Scientist: How does a binder grip a surface where charged side chains, hydrophobic patches and loop backbone lie side by side? Our target is the SUF system NifU family Fe-S cluster assembly protein from Spirochaetales.

Its sequence is: MTIEDELYREIILDNYKSKKNRGTLENATLKSEGANPSCGDELELFVELDGKTIKRATYEGAGCSICCASANMLCDAVSGRDLDEVRDVLRRFKAMLLEGGDADFPDELSDLEAMEGVKQYPVRIKCALLSWSTLELMLRKNEDAPQPGAQ

The starting minibinder, 89 residues long, is: NEEERKLVKEIRKKLEEGEKEFSELAEAYFSGEKEKKEELVKLIIKLRGDAVSWDHKLLEIKTEDGKELLKQVYPFFQEIVESYEEAEQ

Predicted starting complex, target first:
């Protein structure tokens, strides 16, 4: 096990154990469920969207440590950010895991880089992406939702 | 410490038993005994849960034995999930 593997392990452990973003969100304006039936991971994602800013994100779920840690990382990464920034983070995270993109995030998001190590286990990539795919679907549905006609 | 060593020993035994049980049933099913599909799927679902539990426990272990055992859980988890996907085709 390399020094880099130890750092990534500790970052995953810290995010897995964190209660900061775990739980329902009473004032959620958006909710979505995600599941990966192959590995048995399930989660709910809760978002309070205020205009084009995510005020807060939380999650509930059961799954492996990678899924839980990734969900916690997602909530930290998107809370307090506007949707353009959120979509950029989502794009870069997916590229890192799926397309050989660089693990290069701003310092405040550097925990996301720890997930690069799961690439050697394709099934774990699905675990790491579940919360992010759930968010992507949630945001797409919000954009496509019918709006009442203006007077 | 001694509690961590005991836990690692217990999980290692369960992993070895799970690997053997899975290997025997998967070999039977994929070599032609298709009536064993439900039994194989039930075993995989149980072992996925076991592997998640082992993952959570071993992630906190600081001993080298525990860290090495966690590295063995990942490929086992990969194998049983891949077999599940193949059986469900």
């Amino acid at each position: 096990m390399t020094i880099e593997d130890e750092l990534y392990r500790e970052i995953i452990l810290d995010n897995y154990k964190s209660k900061k973003n775990r739980g329902t969100l009473e004032n959620a304006t958006l909710k979505s469920e995600g599941a990966n039936p192959s590995c048995g991971d399930e989660l709910e994602l809760f978002v309070e969207l205020d205009g084009k800013t995510i005020k807060r994100a939380t999650y509930e779920g059961a799954g492996c440590s990678i899924c839980c840690a990734s969900a916690n990382m997602l909530c930290d990464a998107v809370s307090g950010r506007d949707l353009d920034e959120v979509r950029d983070v989502l794009r870069r995270f997916k590229a890192m895991l799926l397309e050989g993109g660089d693990a290069d995030f701003p310092d405040e998001l550097s925990d996301l880089e720890a997930m690069e190590g799961v690439k050697q286990y394709p099934v774990r990539i699905k675990c790491a992406l579940l919360s992010w795919s759930t968010l992507e679907l949630m945001l797409r549905k919000n954009e496509d939702a019918p709006q009442p006609g203006a007077q | 410490n001694e509690e961590e060593r005991k836990l690692v020993k217990e999980i290692r035994k369960k992993l070895e038993e799970g690997e053997k049980e899975f290997s025997e049933l998967a070999e039977a099913y994929f070599s032609g005994e298709k009536e064993k599909k439900e039994e194989l799927v039930k075993l995989i679902i149980k072992l996925r849960g076991d592997a998640v539990s082992w993952d959570h426990k071993l992630l906190e272990i600081k001993t080298e034995d525990g860290k090495e055992l966690l590295k063995q859980v990942y490929p086992f988890f990969q194998e049983i999930v891949e077999s599940y996907e193949e059986a469900e085709q």

Colleague: Every structure and outcome here comes from computational prediction of the interface, and none is measured. Each mutant is compared with the working design, the best one so far.

Scientist: Does swapping the binder's Lys67 to Tyr, with Val81 to Ile, favour or disfavour binding?

Colleague: It disfavours predicted binding. On binder helix 3, Lys67 forms a salt bridge with target Glu6 and touches Met1 and Arg9, while Val81 rests against target Ser38, Cys39 and Val123. The mutant cannot be placed reliably, so its contacts are unknown. Losing the charge pair may matter, but either swap could be responsible.

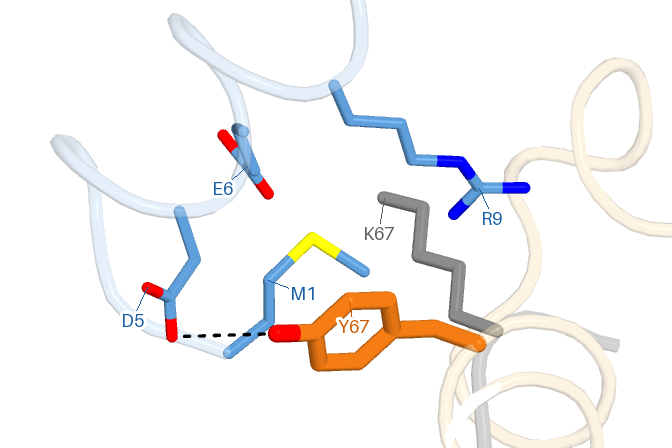
Lys67 to Tyr, with the old side chain gray, the new one orange, and target Met1, Asp5, Glu6 and Arg9 blue. Throughout, dashed lines are the polar contacts of just the one model drawn; a bond that most other predictions lack is treated as absent in the text.

Scientist: Does binding rise after His56 to Pro with Tyr74 to Phe?

Colleague: Yes, predicted binding rises sharply, and both swaps enter the working design. On helix 2, His56 hydrogen-bonds to target Tyr16 and the backbone of Gly63 and Ser65; proline keeps only packing against Tyr16. On helix 3, Phe74 retains target Tyr121 and Arg124 and adds Ile3, which may suit a ring without a hydroxyl.

Binder Asp55 also trades its bond to the target's Ser65 backbone for a salt bridge with Arg124, and binder Glu60 gains target Leu13 and Lys17. The interface may be settling differently, though neither swap can take sole credit.

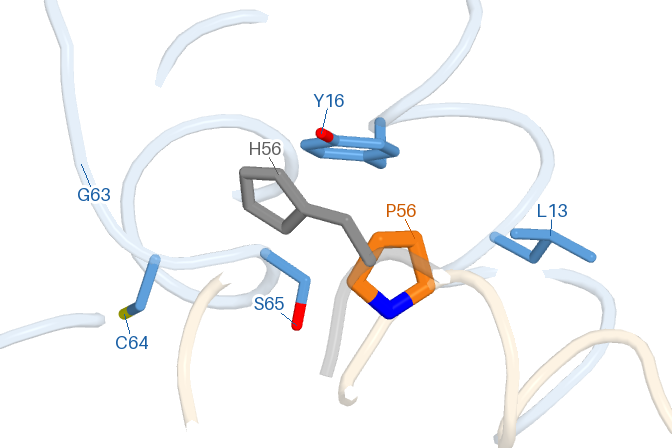
His56 to Pro, with target Leu13, Tyr16, Gly63, Cys64 and Ser65.

Scientist: What's the binding outcome of Ala51 to Val?

Colleague: A predicted improvement, so we keep it. Ala51, on helix 2, has no consistent target contact, and valine only grazes target Arg124, while binder Asp55 loses its remaining hydrogen bond to target Ser65. These contacts don't explain the gain.

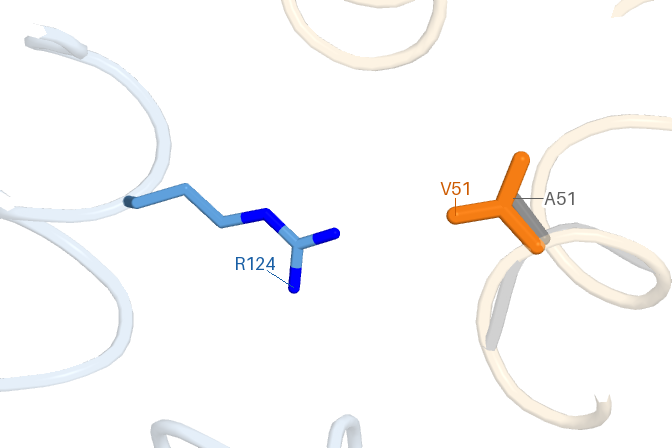
Ala51 to Val, beside target Arg124.

Scientist: Does Ile61 to Lys compromise recognition of the target?

Colleague: Yes, predicted recognition suffers badly. Ile61 lies in a binder loop, its backbone hydrogen-bonded to target Arg9, and the mutant has no dependable docking position. Lysine has the same backbone, so I suspect its charge repels Arg9 or the loop needs isoleucine for its shape.

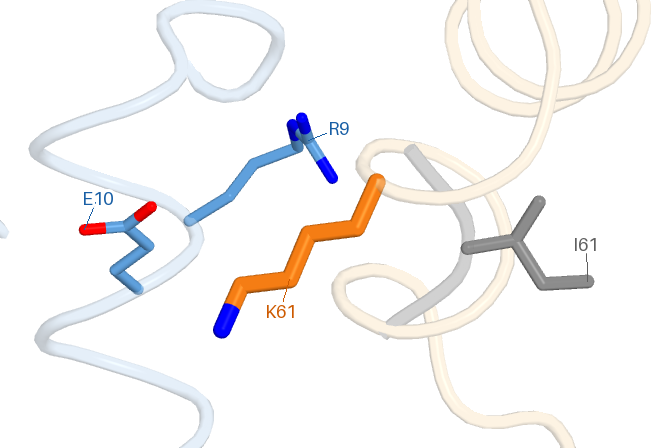
Ile61 to Lys, overlaid on the earlier design's pose, with target Arg9 and Glu10.

Scientist: Is binding favoured by Arg48 to Leu with Gln78 to Phe?

Colleague: It is strongly disfavoured in the prediction. Arg48, on helix 2, hydrogen-bonds to the backbone of target Pro37 and Ser38, and Gln78, on helix 3, to that of target Val123. No clear complex emerges. Neither new side chain can form such bonds, a plausible cost at either position.

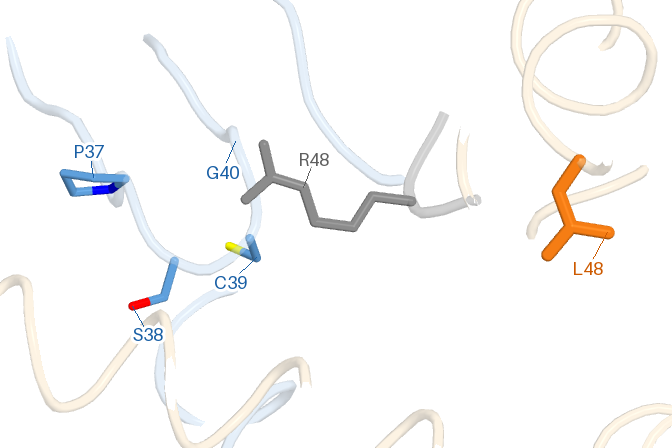
Arg48 to Leu, overlaid on the earlier pose, with target Pro37, Ser38, Cys39 and Gly40.

Scientist: Does binding rise with Glu60 to Asp and Lys67 to Arg?

Colleague: No, it is expected to fall steeply. Glu60, on helix 2, touches target Leu13 and pairs with Lys17, while Lys67 lies against the similarly charged target Arg9. The mutant's placement is uncertain. Both swaps preserve charge, but aspartate may be too short, or arginine may crowd Arg9.

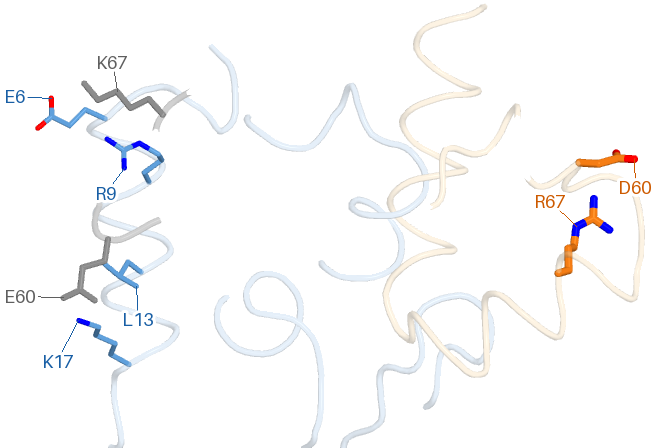
Glu60 to Asp and Lys67 to Arg, overlaid on the earlier pose, with target Glu6, Arg9, Leu13 and Lys17.

Scientist: What comes of Leu59 to Arg with Lys62 to Tyr?

Colleague: A large reduction in predicted binding. Leu59, on helix 2, nestles against target Arg9 and Leu13, with its backbone bonded to Arg9. Lys62, in the loop, forms a salt bridge with target Glu10. The swaps remove a hydrophobic side chain and a charge pair together, and no trustworthy arrangement results.

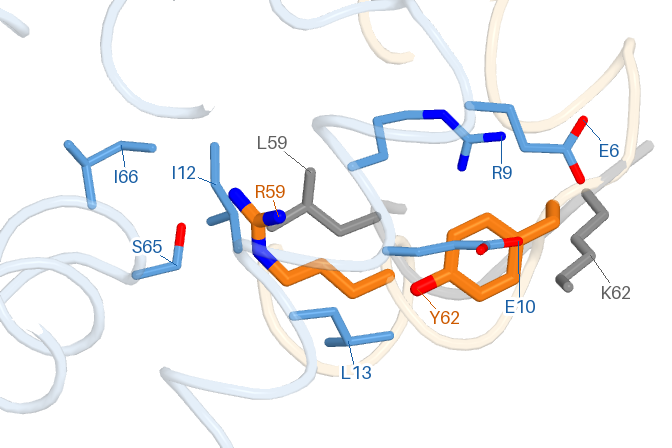
Leu59 to Arg and Lys62 to Tyr, overlaid on the earlier pose, with target Glu6, Arg9, Glu10 and Leu13.

Scientist: Does Leu59 to Arg alone compromise recognition?

Colleague: Yes, modelled recognition is severely compromised. Even with Lys62 intact, the binder finds no convincing position, so this swap suffices. It probably puts a positive charge beside target Arg9, where leucine offers a nonpolar surface to Leu13.

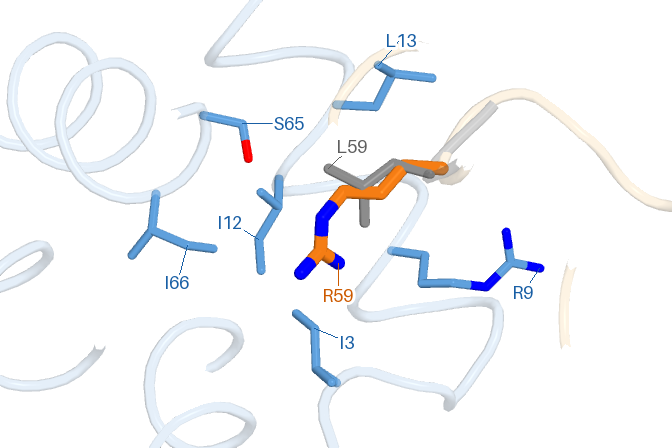
Leu59 to Arg, overlaid on the earlier pose, with target Arg9, Ile12, Leu13 and Ile66.

Scientist: Do Pro56 to Leu and Val81 to Trp favour or disfavour binding?

Colleague: They heavily disfavour computed binding. Pro56 meets target Tyr16, and Val81 fits against target Ser38, Cys39 and Val123. Both replacements are larger, so crowding is plausible, but the mutant's geometry is too uncertain to say where.

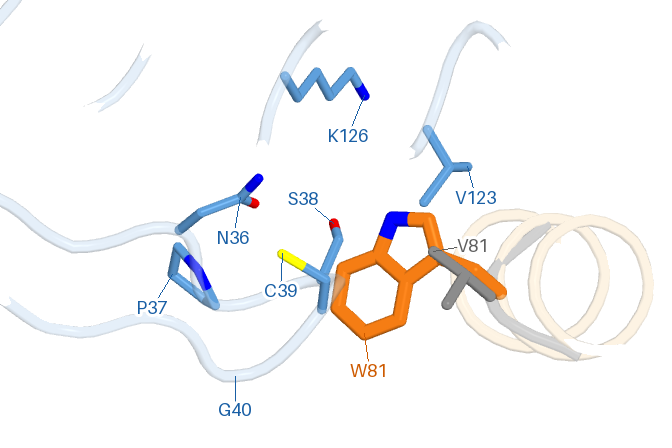
Val81 to Trp, overlaid on the earlier pose, with target Ser38, Cys39, Val123 and Lys126.

Scientist: Does binding go up after Phe77 to Trp?

Colleague: No, predicted binding drops a long way. Phe77, on helix 3, contacts target Cys39, Val123 and Arg124. Tryptophan keeps Arg124 but exchanges the other two for Cys64. Although binder Asp55 regains hydrogen bonds to target Ser65, the larger ring seems a poorer fit.

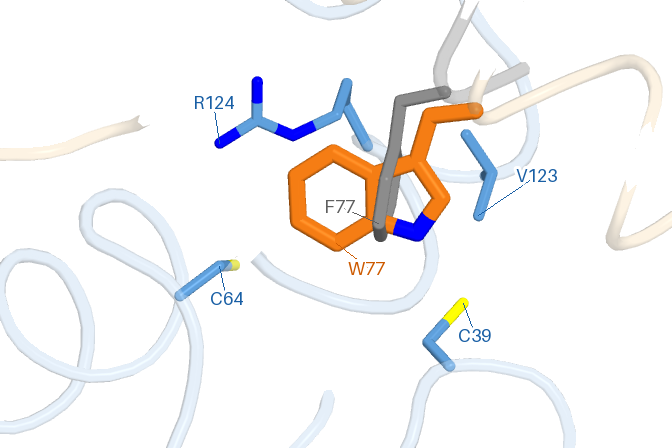
Phe77 to Trp, with target Cys39, Cys64, Val123 and Arg124.

Scientist: What's the outcome of Leu59 to Ile with Glu85 to Asp?

Colleague: A large predicted reduction. Ile59 keeps target Leu13 and the backbone bond to Arg9, but stops packing against Arg9. On helix 3, Asp85 keeps the hydrogen bond to target Ser38 and salt bridge to Lys126, but loses packing against Ser38. Since the polar links survive, shape or reach may matter at either position.

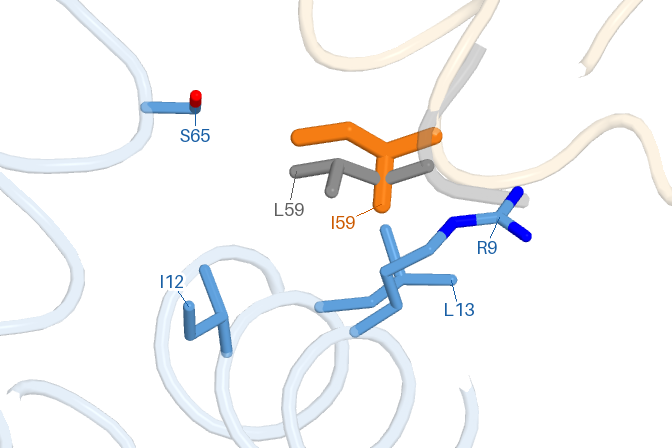
Leu59 to Ile, with target Arg9, Ile12, Leu13 and Ser65.

Scientist: Is recognition compromised by Asp55 to Glu with Phe74 to Tyr?

Colleague: Yes, greatly, according to the prediction. Glu55, on helix 2, keeps the salt bridge to target Arg124 and adds a hydrogen bond to Ser65. Tyr74, however, loses target Ile3 and Ile66, and binder Val81 loses target Cys39. A hydroxyl may be unwelcome near those isoleucines, though the longer acid could also contribute.

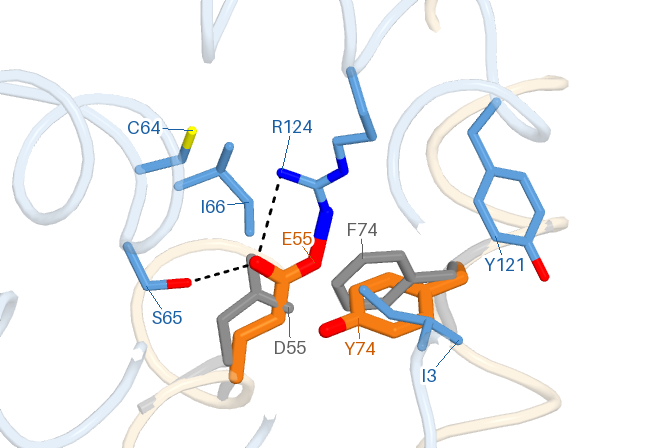
Asp55 to Glu and Phe74 to Tyr, with target Ile3, Ser65, Ile66, Tyr121 and Arg124.

Scientist: Does Arg48 to Tyr favour binding?

Colleague: It strongly disfavours modelled binding. Arginine's bonds to the backbone of target Pro37 and Ser38 give way to tyrosine's bonds to Asp41 and the Cys39 backbone. Binder Gln78 also loses its bond to target Val123. Arginine's flexible reach and multiple donors probably match this target loop better.

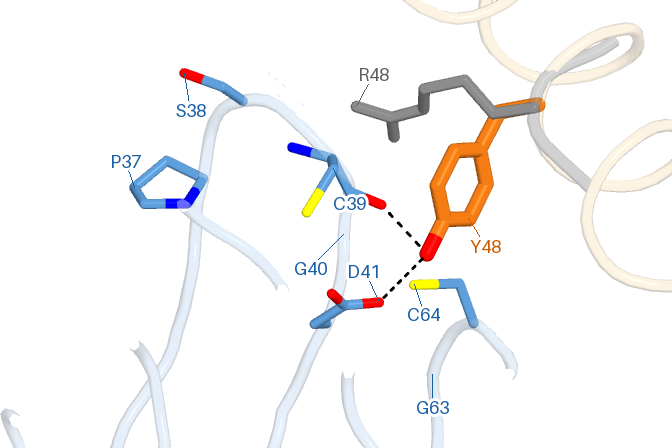
Arg48 to Tyr, with target Pro37, Ser38, Cys39, Gly40 and Asp41.

Scientist: Does binding rise after Ile44 to Phe?

Colleague: No, predicted binding stays about level, so Ile44 remains. This helix 2 residue has no lasting target contact, and phenylalanine merely brushes target Ser38. Binder Arg48 gains target Gly40 but loses its bond to Ser38, while binder Val81 and Tyr84 lose some packing, with no apparent net benefit.

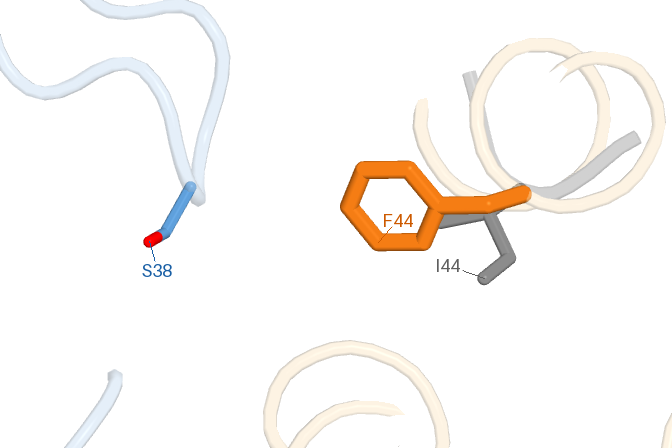
Ile44 to Phe, beside target Ser38.

Scientist: What does Val81 to Leu do to binding?

Colleague: It brings a large computed reduction. Leucine touches the same target residues, Ser38, Cys39 and Val123, and binder Gln78 even gains target Pro122. The contacts don't account for the loss; perhaps the space suits only a compact side chain.

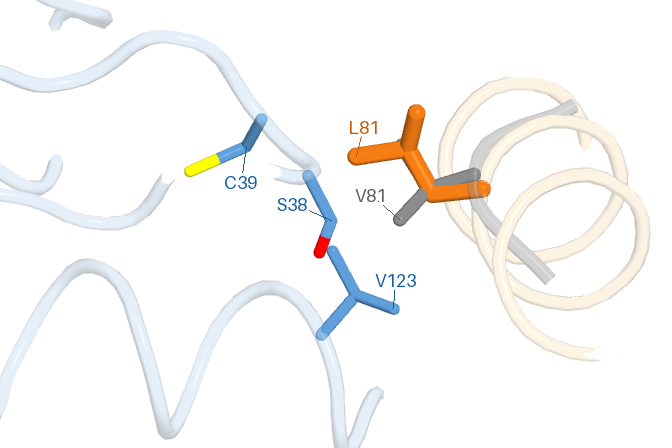
Val81 to Leu, with target Ser38, Cys39 and Val123.

Scientist: Does Phe74 to Trp with Gln78 to Asp compromise recognition?

Colleague: No, predicted recognition improves, and both swaps stay. Trp74 keeps target Ile3, Ile66, Tyr121 and Arg124 and also reaches Val118. Asp78 preserves the packing and hydrogen bond with target Val123 and adds Tyr121. Fuller coverage of this largely hydrophobic patch may explain the gain, which belongs to the pair.

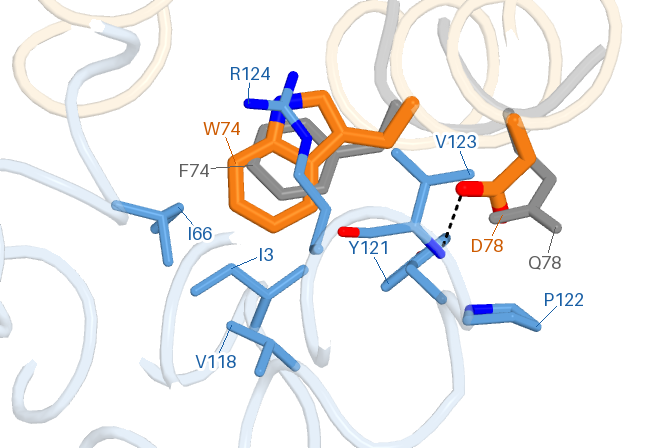
Phe74 to Trp and Gln78 to Asp, with target Ile3, Ile66, Val118, Tyr121, Val123 and Arg124.

Scientist: Which design ranks best overall?

Colleague: The one carrying Val51, Pro56, Trp74 and Asp78. Its predicted binding is far better than the start's, and its interface is modelled with confidence.

Its sequence is: NEEERKLVKEIRKKLEEGEKEFSELAEAYFSGEKEKKEELVKLIIKLRGDVVSWDPKLLEIKTEDGKELLKQVWPFFDEIVESYEEAEQ

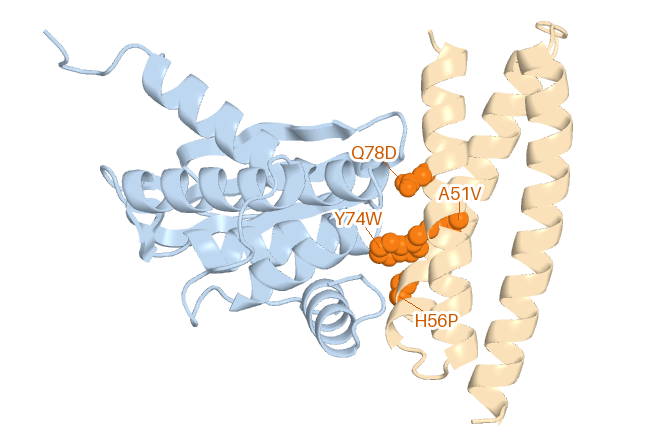
The whole final complex, with the target pale blue, the binder pale orange, and side chains that differ from the start as orange spheres.

Scientist: So what does this target want from a binder?

Colleague: On binder helix 3, the predictions favour hydrophobic side chains sized to each spot: phenylalanine at 77 and valine at 81 against target Cys39 and Val123, and an aromatic ring without a hydroxyl at 74, facing target Ile3, Ile66 and Tyr121. Trp74, Asp78 and Pro56 have support only from paired swaps, whereas Val51 helps alone.

Elsewhere on the binder, they favour arginine at 48 for the target's loop backbone, with leucine at 59 and isoleucine at 61 beside target Arg9. The best design also pairs its Asp55, Glu60 and Glu85 with target Arg124, Lys17 and Lys126, respectively. The predictions argue against positive charge at binder positions 59 and 61, extra bulk at 77 and 81, and assuming that a chemically similar side chain will fit equally well.